Client: This site on the yippee-like protein from Micromonas mixes greasy side chains, exposed backbone and charges of both signs. How does a small binder cover the greasy parts while satisfying the polar ones?

The target sequence is: MPPHVGRESAANPQPLRGLERPVMSSPSASSKLTGNRIYSCSFCRNHNAYHDDIISKAFQGRHGRAFLFNDVCNITLGGKEDRLLMTGLHTVRDVFCASCSSLLGWKYDFAYEQSQKYKEGKFIVEKAMVLHEGGW

The starting minibinder, 63 residues long, is: MLEERFELLKRLADNDEEIAERLMSQIKSPNTRKRARFYYDEYKKTGDEEVLRKLMMELLEFR

Backbone model:
Amino acid sequence: MPPHVGRESAANPQPLRGLERPVMSSPSASSKLTGNRIYSCSFCRNHNAYHDDIISKAFQGRHGRAFLFNDVCNITLGGKEDRLLMTGLHTVRDVFCASCSSLLGWKYDFAYEQSQKYKEGKFIVEKAMVLHEGGW
Amino acid sequence: MLEERFELLKRLADNDEEIAERLMSQIKSPNTRKRARFYYDEYKKTGDEEVLRKLMMELLEFR
């Protein structure tokens, strides 16, 4: 049974994000997002998520506020790690920017506690690790 | 909440040693990992719950 570190609160459903196709890609694992309100990596500006994919803004990471996302992009995943969190045992994987390898947050692969199962398959991105692309 | 996490850790250490071992082996800080290993081994030898609480504090992530 895997663990992970996290803070959480209830989340609202998310709206659908836009369709797109990249014209120019950065590194080979990247694609350019074309919708509104994009978060980009604070180190390299690679596109990592849509604001509209946020499930909850009421999470904490190691360095402040973190957001739970339904989906993210242009990332790579670390190995599975079990973590004992204040909310219980979780399995997580580190989430890195695919372009610059900066640690952005983590993915919840498994949650032992039934009350935490809503996080499975979802991503934490630490607010400090991303920017509002285009200044929005 | 600390008591719930302590009871969880106790169940893992007593009944599911594989998960307890993974929790320790995945600690990134070498010094923290060494202390956690020491506390775990001592708990398994003695059953001392105060030692298990020290292990919990090495493992538990408050973020």
């Amino acid at each position: 049974m895997p663990p992970h570190v996290g803070r959480e609160s209830a989340a609202n459903p998310q709206p659908l994000r836009g369709l797109e196709r990249p014209v120019m890609s950065s590194p080979s694992a990247s694609s350019k997002l074309t919708g509104n309100r994009i978060y980009s990596c604070s180190f390299c500006r690679n596109h990592n998520a849509y604001h509209d994919d946020i499930i909850s803004k009421a999470f904490q990471g190691r360095h402040g506020r973190a957001f739970l996302f339904n989906d993210v992009c242009n990332i790579t995943l670390g190995g599975k790690e079990d973590r004992l969190l204040m909310t219980g045992l979780h399995t997580v994987r580190d989430v890195f920017c695919a372009s610059c390898s900066s640690l952005l947050g983590w993915k919840y692969d498994f949650a032992y506690e039934q009350s935490q199962k809503y996080k499975e398959g979802k991503f934490i991105v630490e607010k400090a690790m991303v920017l509002h692309e285009g200044g929005w | 909440m600390l008591e719930e996490r302590f009871e969880l850790l106790k169940r893992l250490a007593d009944n599911d040693e594989e998960i307890a071992e993974r929790l320790m082996s995945q600690i990134k800080s070498p010094n923290t990992r060494k202390r956690a290993r020491f506390y775990y081994d001592e708990y398994k030898k003695t059953g001392d719950e105060e030692v298990l609480r020290k292990l919990m504090m090495e493992l538990l992530e408050f973020r």

Consultant: It begins by surrounding the target's stretch from E81 to L89 with two helices and its C-terminal tail. All structures and outcomes here are computed, with each effect judged by comparing predicted interfaces, and none is measured.

Client: What happens with L2G, L59I and E61D together?

Consultant: Predicted binding is reduced. The binder's L2 in helix 1 rests against target M86, and its L59 in helix 4 against target L84. Its tail residue E61 forms salt bridges with target R62 and R83. The variant cannot be placed reliably, and the loss cannot be assigned to one swap. The start remains the working design.

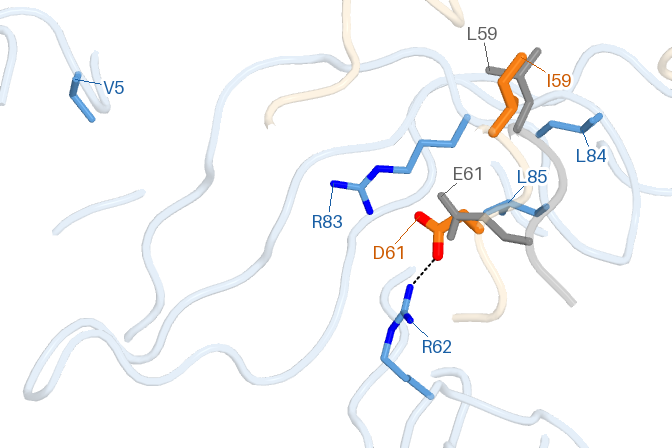
E61D and L59I near target R62, R83, L84 and L85, with old side chains gray, new ones orange and target residues blue. Each close-up shows one of several predicted models, with close polar atoms joined by dashes; the text follows the consensus of the predictions, so the two can differ.

Client: What about I19M, in helix 2?

Consultant: It brings a large predicted gain. Isoleucine only grazes target L89, whereas methionine lies against target D82, L89 and Y112. Its longer, flexible chain probably reaches surface that the branched one leaves uncovered. Elsewhere, binder Q26 gains a backbone hydrogen bond to target R83, while binder E61 loses its bridge to target R62. M19 joins the working design.

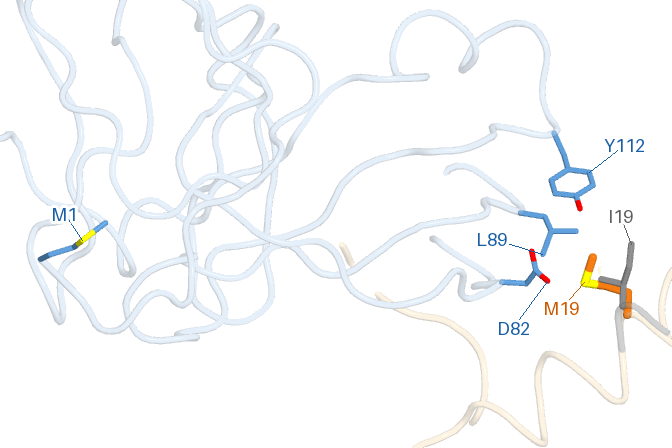
I19M with target D82, L89 and Y112.

Client: And Q26S, further along that helix?

Consultant: That is computed to be unfavorable. Glutamine contacts target E81 and hydrogen-bonds with target R83 and the backbone of D82. Serine merely brushes these residues, so it seems too short to do the same job. Q26 stays.

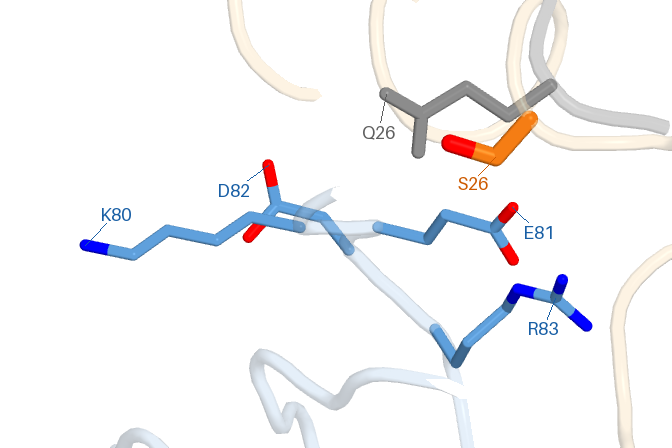
Q26S beside target E81, D82 and R83.

Client: How does R5V fare in helix 1?

Consultant: It is inferior by the score. Arginine hydrogen-bonds to the backbone of target M86, lies along M86 and G88, and pairs with E113. Valine offers only nonpolar contact with target L84 and M86, and several interactions elsewhere disappear too. The likely cost is losing a long side chain that serves both backbone and charge. R5 is kept.

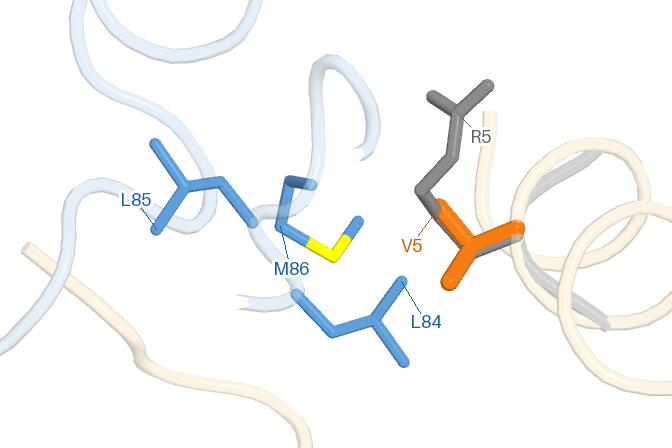
R5V near target L84, L85 and M86, with the old binder laid onto the new pose.

Client: What does F62W do in the tail?

Consultant: The calculation disfavors it. Both rings sit against target M86, so the larger one finds no new partner, and binder Q26 loses its backbone hydrogen bond to target R83. The local contacts do not clearly explain the loss. The swap is dropped.

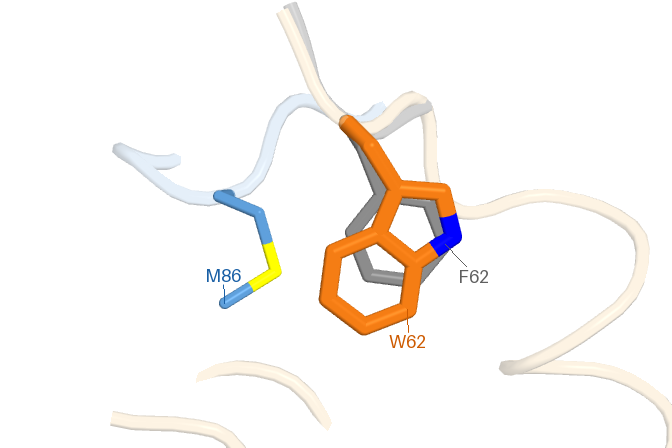
F62W with target M86.

Client: Suppose R5K, L8F and L12F come together in helix 1?

Consultant: The result is a large predicted loss. Beforehand, R5 has its links to target M86 and E113, L8 covers target L84 and G88, and L12 just reaches target L89. Afterwards there is no dependable binding pose. Lysine has fewer hydrogen-bond donors than arginine, and the rings may crowd the surface, but these effects cannot be separated. None is adopted.

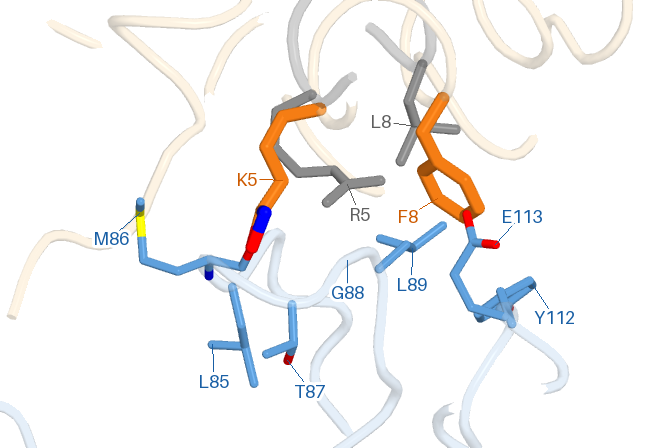
R5K and L8F near target M86, G88, L89 and E113.

Client: What about R63Y, at the binder's C-terminus?

Consultant: Predicted binding falls. Binder R63 touches target G61, R62 and W106, with its positive charge close to target R62 and R83. Tyrosine keeps those surface contacts, adds L85 and hydrogen-bonds to both target arginines. However, binder M19 loses target Y112, and binder Q26 and E61 lose their links to target R83. Those losses may outweigh the local additions, and the working design is unchanged.

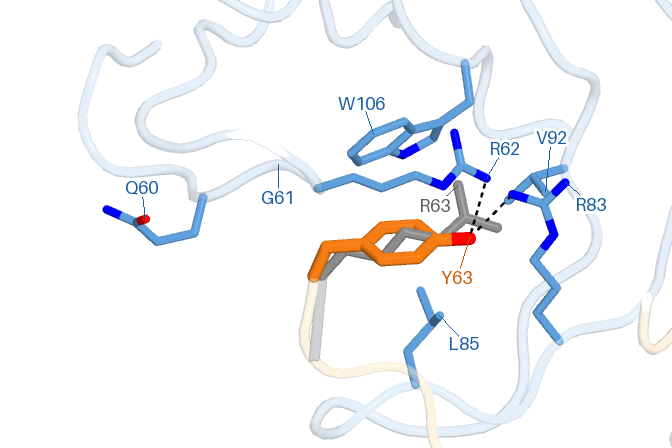
R63Y among target G61, R62, R83, L85 and W106.

Client: And L23F, in helix 2?

Consultant: It is strongly disfavored by the calculation. Leucine fits against target D82, R83 and L89, while the phenylalanine variant has no trustworthy placement. A rigid ring may be too bulky for this spot, though no reliable contacts are available to confirm that. The design keeps leucine.

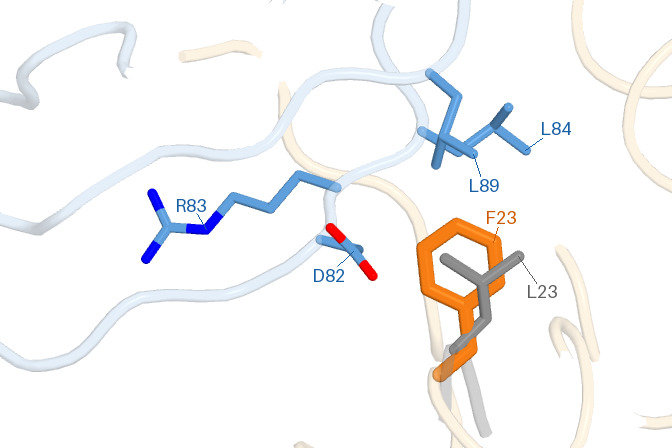
L23F beside target D82, R83 and L89.

Client: What comes of R63W?

Consultant: Predicted binding is sharply reduced. Arginine's contacts with target G61, R62 and W106 give way to a complex too uncertain to interpret. Tryptophan removes a positive charge from a positive neighborhood, but its bulk may be hard to accommodate. It is not carried forward.

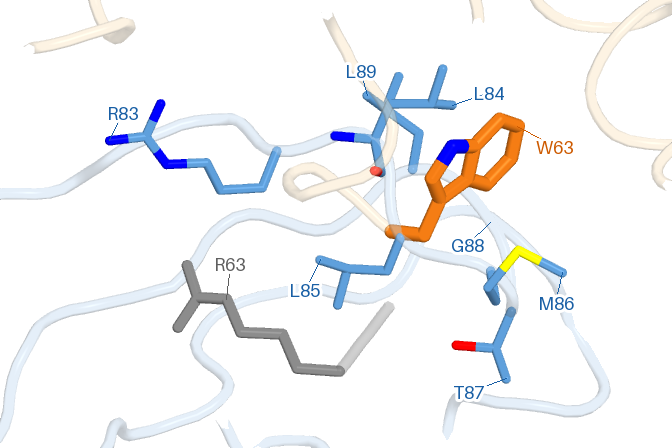
R63W with target residues R83 to L89, the variant laid onto the earlier design's pose.

Client: How about Q26R?

Consultant: That swap is computed to be highly unfavorable. Arginine still touches target E81, but it hydrogen-bonds to the backbone of K80 and gives up glutamine's bonds to D82 and R83. Binder M19 also loses target Y112. Together with the serine result, this suggests that glutamine's length and neutral amide suit this edge of the site. Q26 remains.

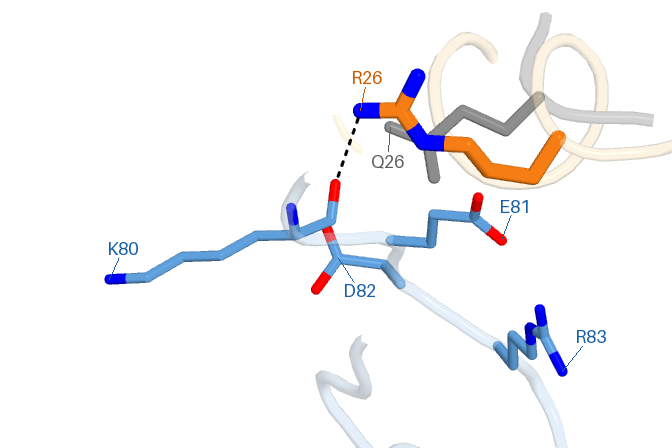
Q26R near target K80, E81, D82 and R83.

Client: What does L2G do by itself?

Consultant: It gives a large predicted loss. Glycine removes the side chain resting on target M86, and the binder's position becomes uncertain. Lost nonpolar cover and a floppier start to helix 1 are both plausible causes. This swap could account for the first step's loss, although that combination fell less far. L2 stays.

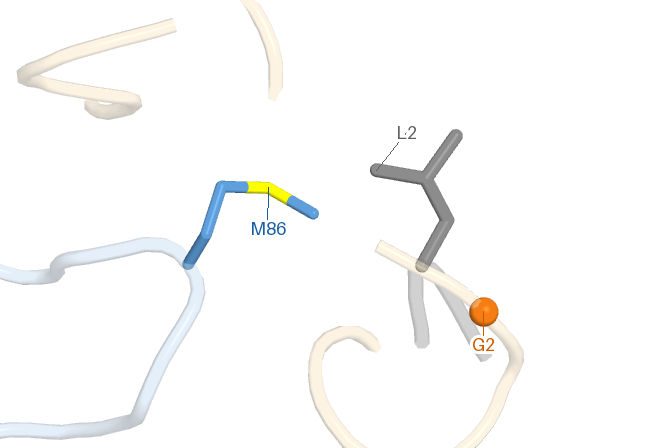
L2G and target M86, with the variant laid onto the earlier design's pose.

Client: And R63Q?

Consultant: It scores as inferior to the working design. Glutamine leaves arginine's partners to touch target F59 and form hydrogen bonds with the Q60 backbone and Y108. Meanwhile binder Q26 loses its backbone bond to target R83. These neutral contacts apparently do not repay what is lost, so the swap is set aside.

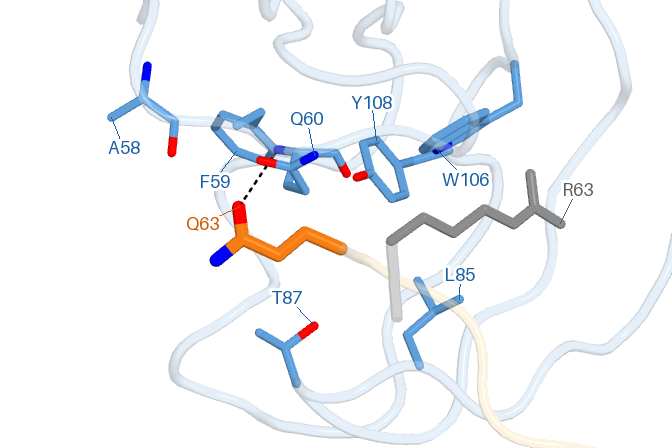
R63Q near target F59, Q60, W106 and Y108.

Client: What happens with R63H?

Consultant: There is a predicted loss. Histidine keeps contact with target G61, R62 and W106 and avoids the close positive charges, while binder M1 comes away from target M86. The contacts explain little here, but easing the repulsion seems insufficient by itself. Histidine is not kept.

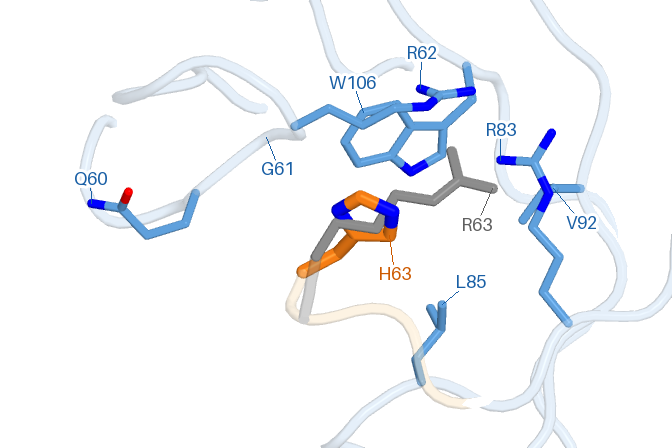
R63H beside target G61, R62, R83 and W106.

Client: What about R63D?

Consultant: Predicted binding is improved. Aspartate trades arginine's partners for a salt bridge with target K119, hydrogen bonds to T87 and Y108, and contact with L85. Its backbone also bonds to that of target Q60. Elsewhere, binder E61 regains its bridge to target R62 and binder L59 touches target L84, though binder Q26 and E61 lose interactions with target R83.

The neutral replacements all remove the positive charge without helping, so the gain probably comes from a short carboxylate meeting a lysine and nearby hydroxyl groups. D63 enters the working design.

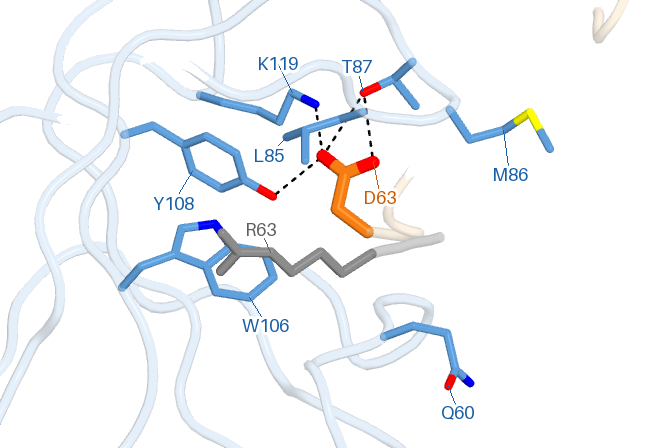
R63D with target Q60, L85, T87, Y108 and K119.

Client: How does R22Q do, in helix 2?

Consultant: It is disfavored by the calculation. Arginine forms a salt bridge with target D82, and glutamine replaces that with a neutral hydrogen bond. The partner is the same, which suggests that the charge itself contributes. R22 is retained.

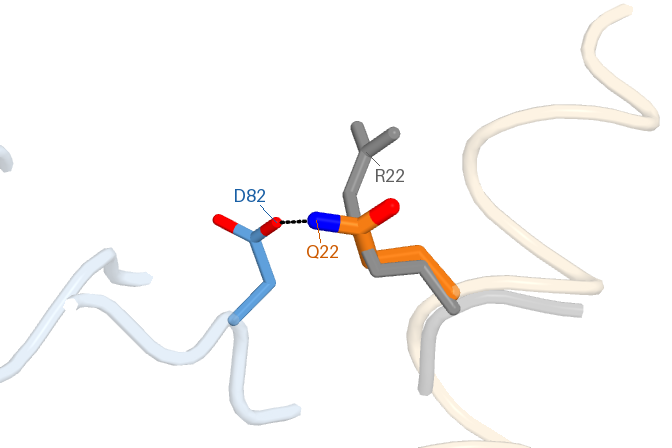
R22Q and target D82.

Client: What about M1G, K28R and E61Q together?

Consultant: Predicted binding is essentially unchanged. At the binder's N-terminus, methionine and glycine both only skim target M86. In the loop after helix 2, arginine keeps lysine's bridge to target E81 and loses the one to D94, but it also escapes the nearby positive charges of target R62 and R83. Binder Q61 loses glutamate's bridge to target R62 while keeping the backbone hydrogen bonds with L84 and M86. Small effects could be cancelling, and the working design stands.

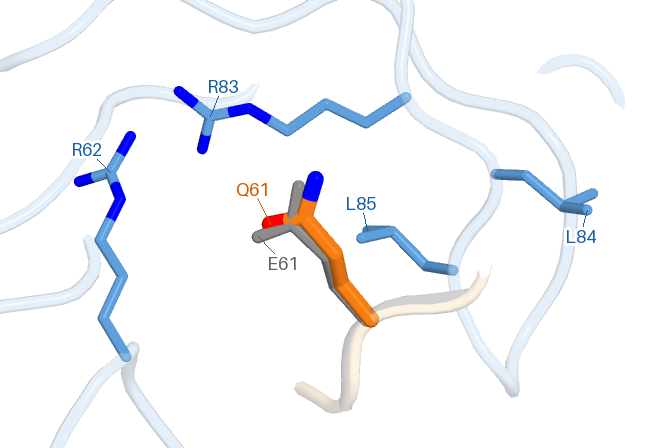
E61Q near target R62, R83, L84 and L85.

Client: And E61Q alone?

Consultant: It is about level by the score. The bridge to target R62 goes again, and binder L59 loses target L84, but the backbone bonds with target L84 and M86 persist. In this design, position 61 appears to contribute more through its main chain than its charge. The swap is not adopted at this step.

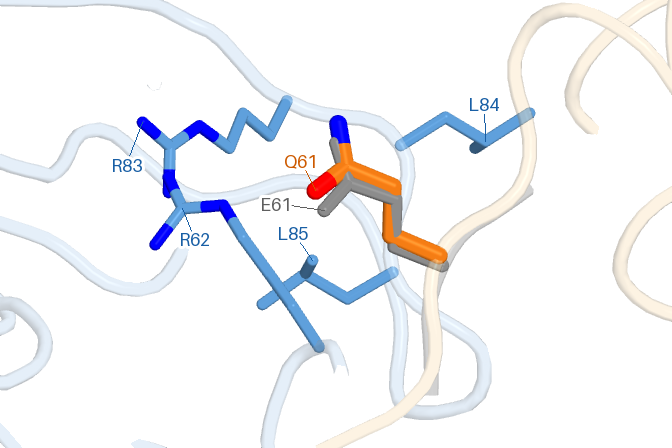
E61Q on its own, with target R62, R83, L84 and L85.

Client: What comes of L23I, E61Q and F62P together?

Consultant: The combination is computed to be favorable. Binder I23 keeps target D82 but gives up R83 and L89. Binder Q61 holds the backbone bonds without the salt bridge. Binder P62 touches target Q60 and G61, whereas phenylalanine lay on M86. Elsewhere, binder L8 gains target G88, binder D63 adds a hydrogen bond to the target's T87 backbone, and binder L59 leaves target L84.

Proline may steady the tail in a shape that suits D63, but neither it nor I23 is tested alone, so the credit belongs to the set. All three are carried forward.

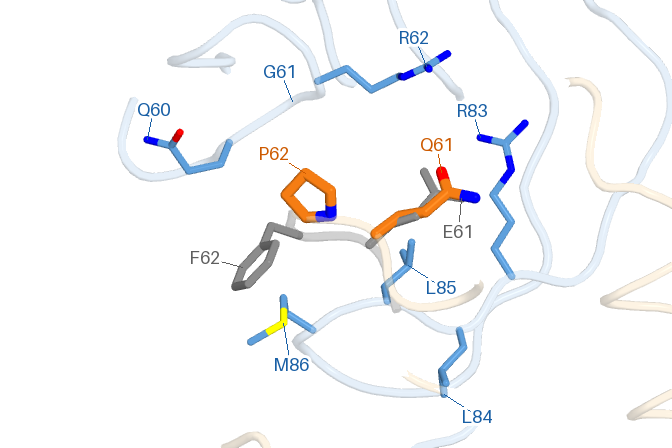
E61Q and F62P near target Q60, G61, L84 and M86.

Client: Which design comes out best overall?

Consultant: This one, carrying I19M, L23I, E61Q, F62P and R63D. It shows a large predicted gain over the start and a confidently modelled interface.

Its sequence is: MLEERFELLKRLADNDEEMAERIMSQIKSPNTRKRARFYYDEYKKTGDEEVLRKLMMELLQPD

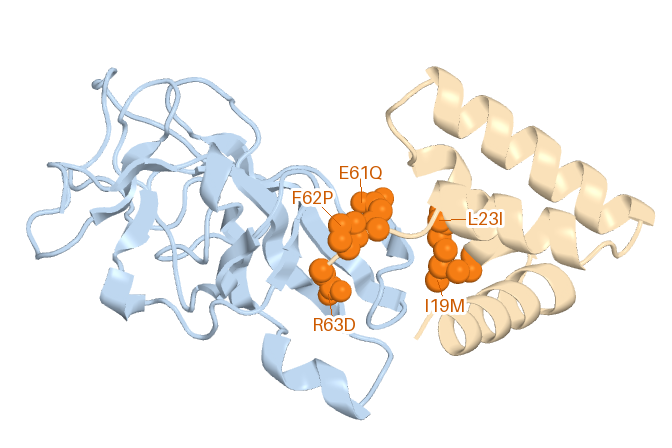
The whole final complex, with the target pale blue, the binder pale orange and the side chains that differ from the start as orange spheres.

Client: So what does this target want from a binder?

Consultant: The predictions favor nonpolar cover over the target's L84 to L89 stretch, supplied by binder L2, L8 and L60, with a flexible methionine at 19 reaching target L89 and Y112. They favor arginines at binder positions 5 and 22, facing target E113 and D82, and glutamine at 26 for the D82 backbone.

In the tail, they favor backbone pairing between binder position 61 and target L84 and M86, with either glutamate or glutamine. Position 63 does best with a short acidic side chain that meets target K119, T87 and Y108. Isoleucine at 23 and proline at 62 are supported only as part of their combination.

The predictions argue against glycine at binder position 2, valine at 5, a neutral amide at 22, and serine or arginine at 26. They also disfavor added aromatic bulk, whether phenylalanine at 23, tryptophan at 62 or any of the rings tried at 63.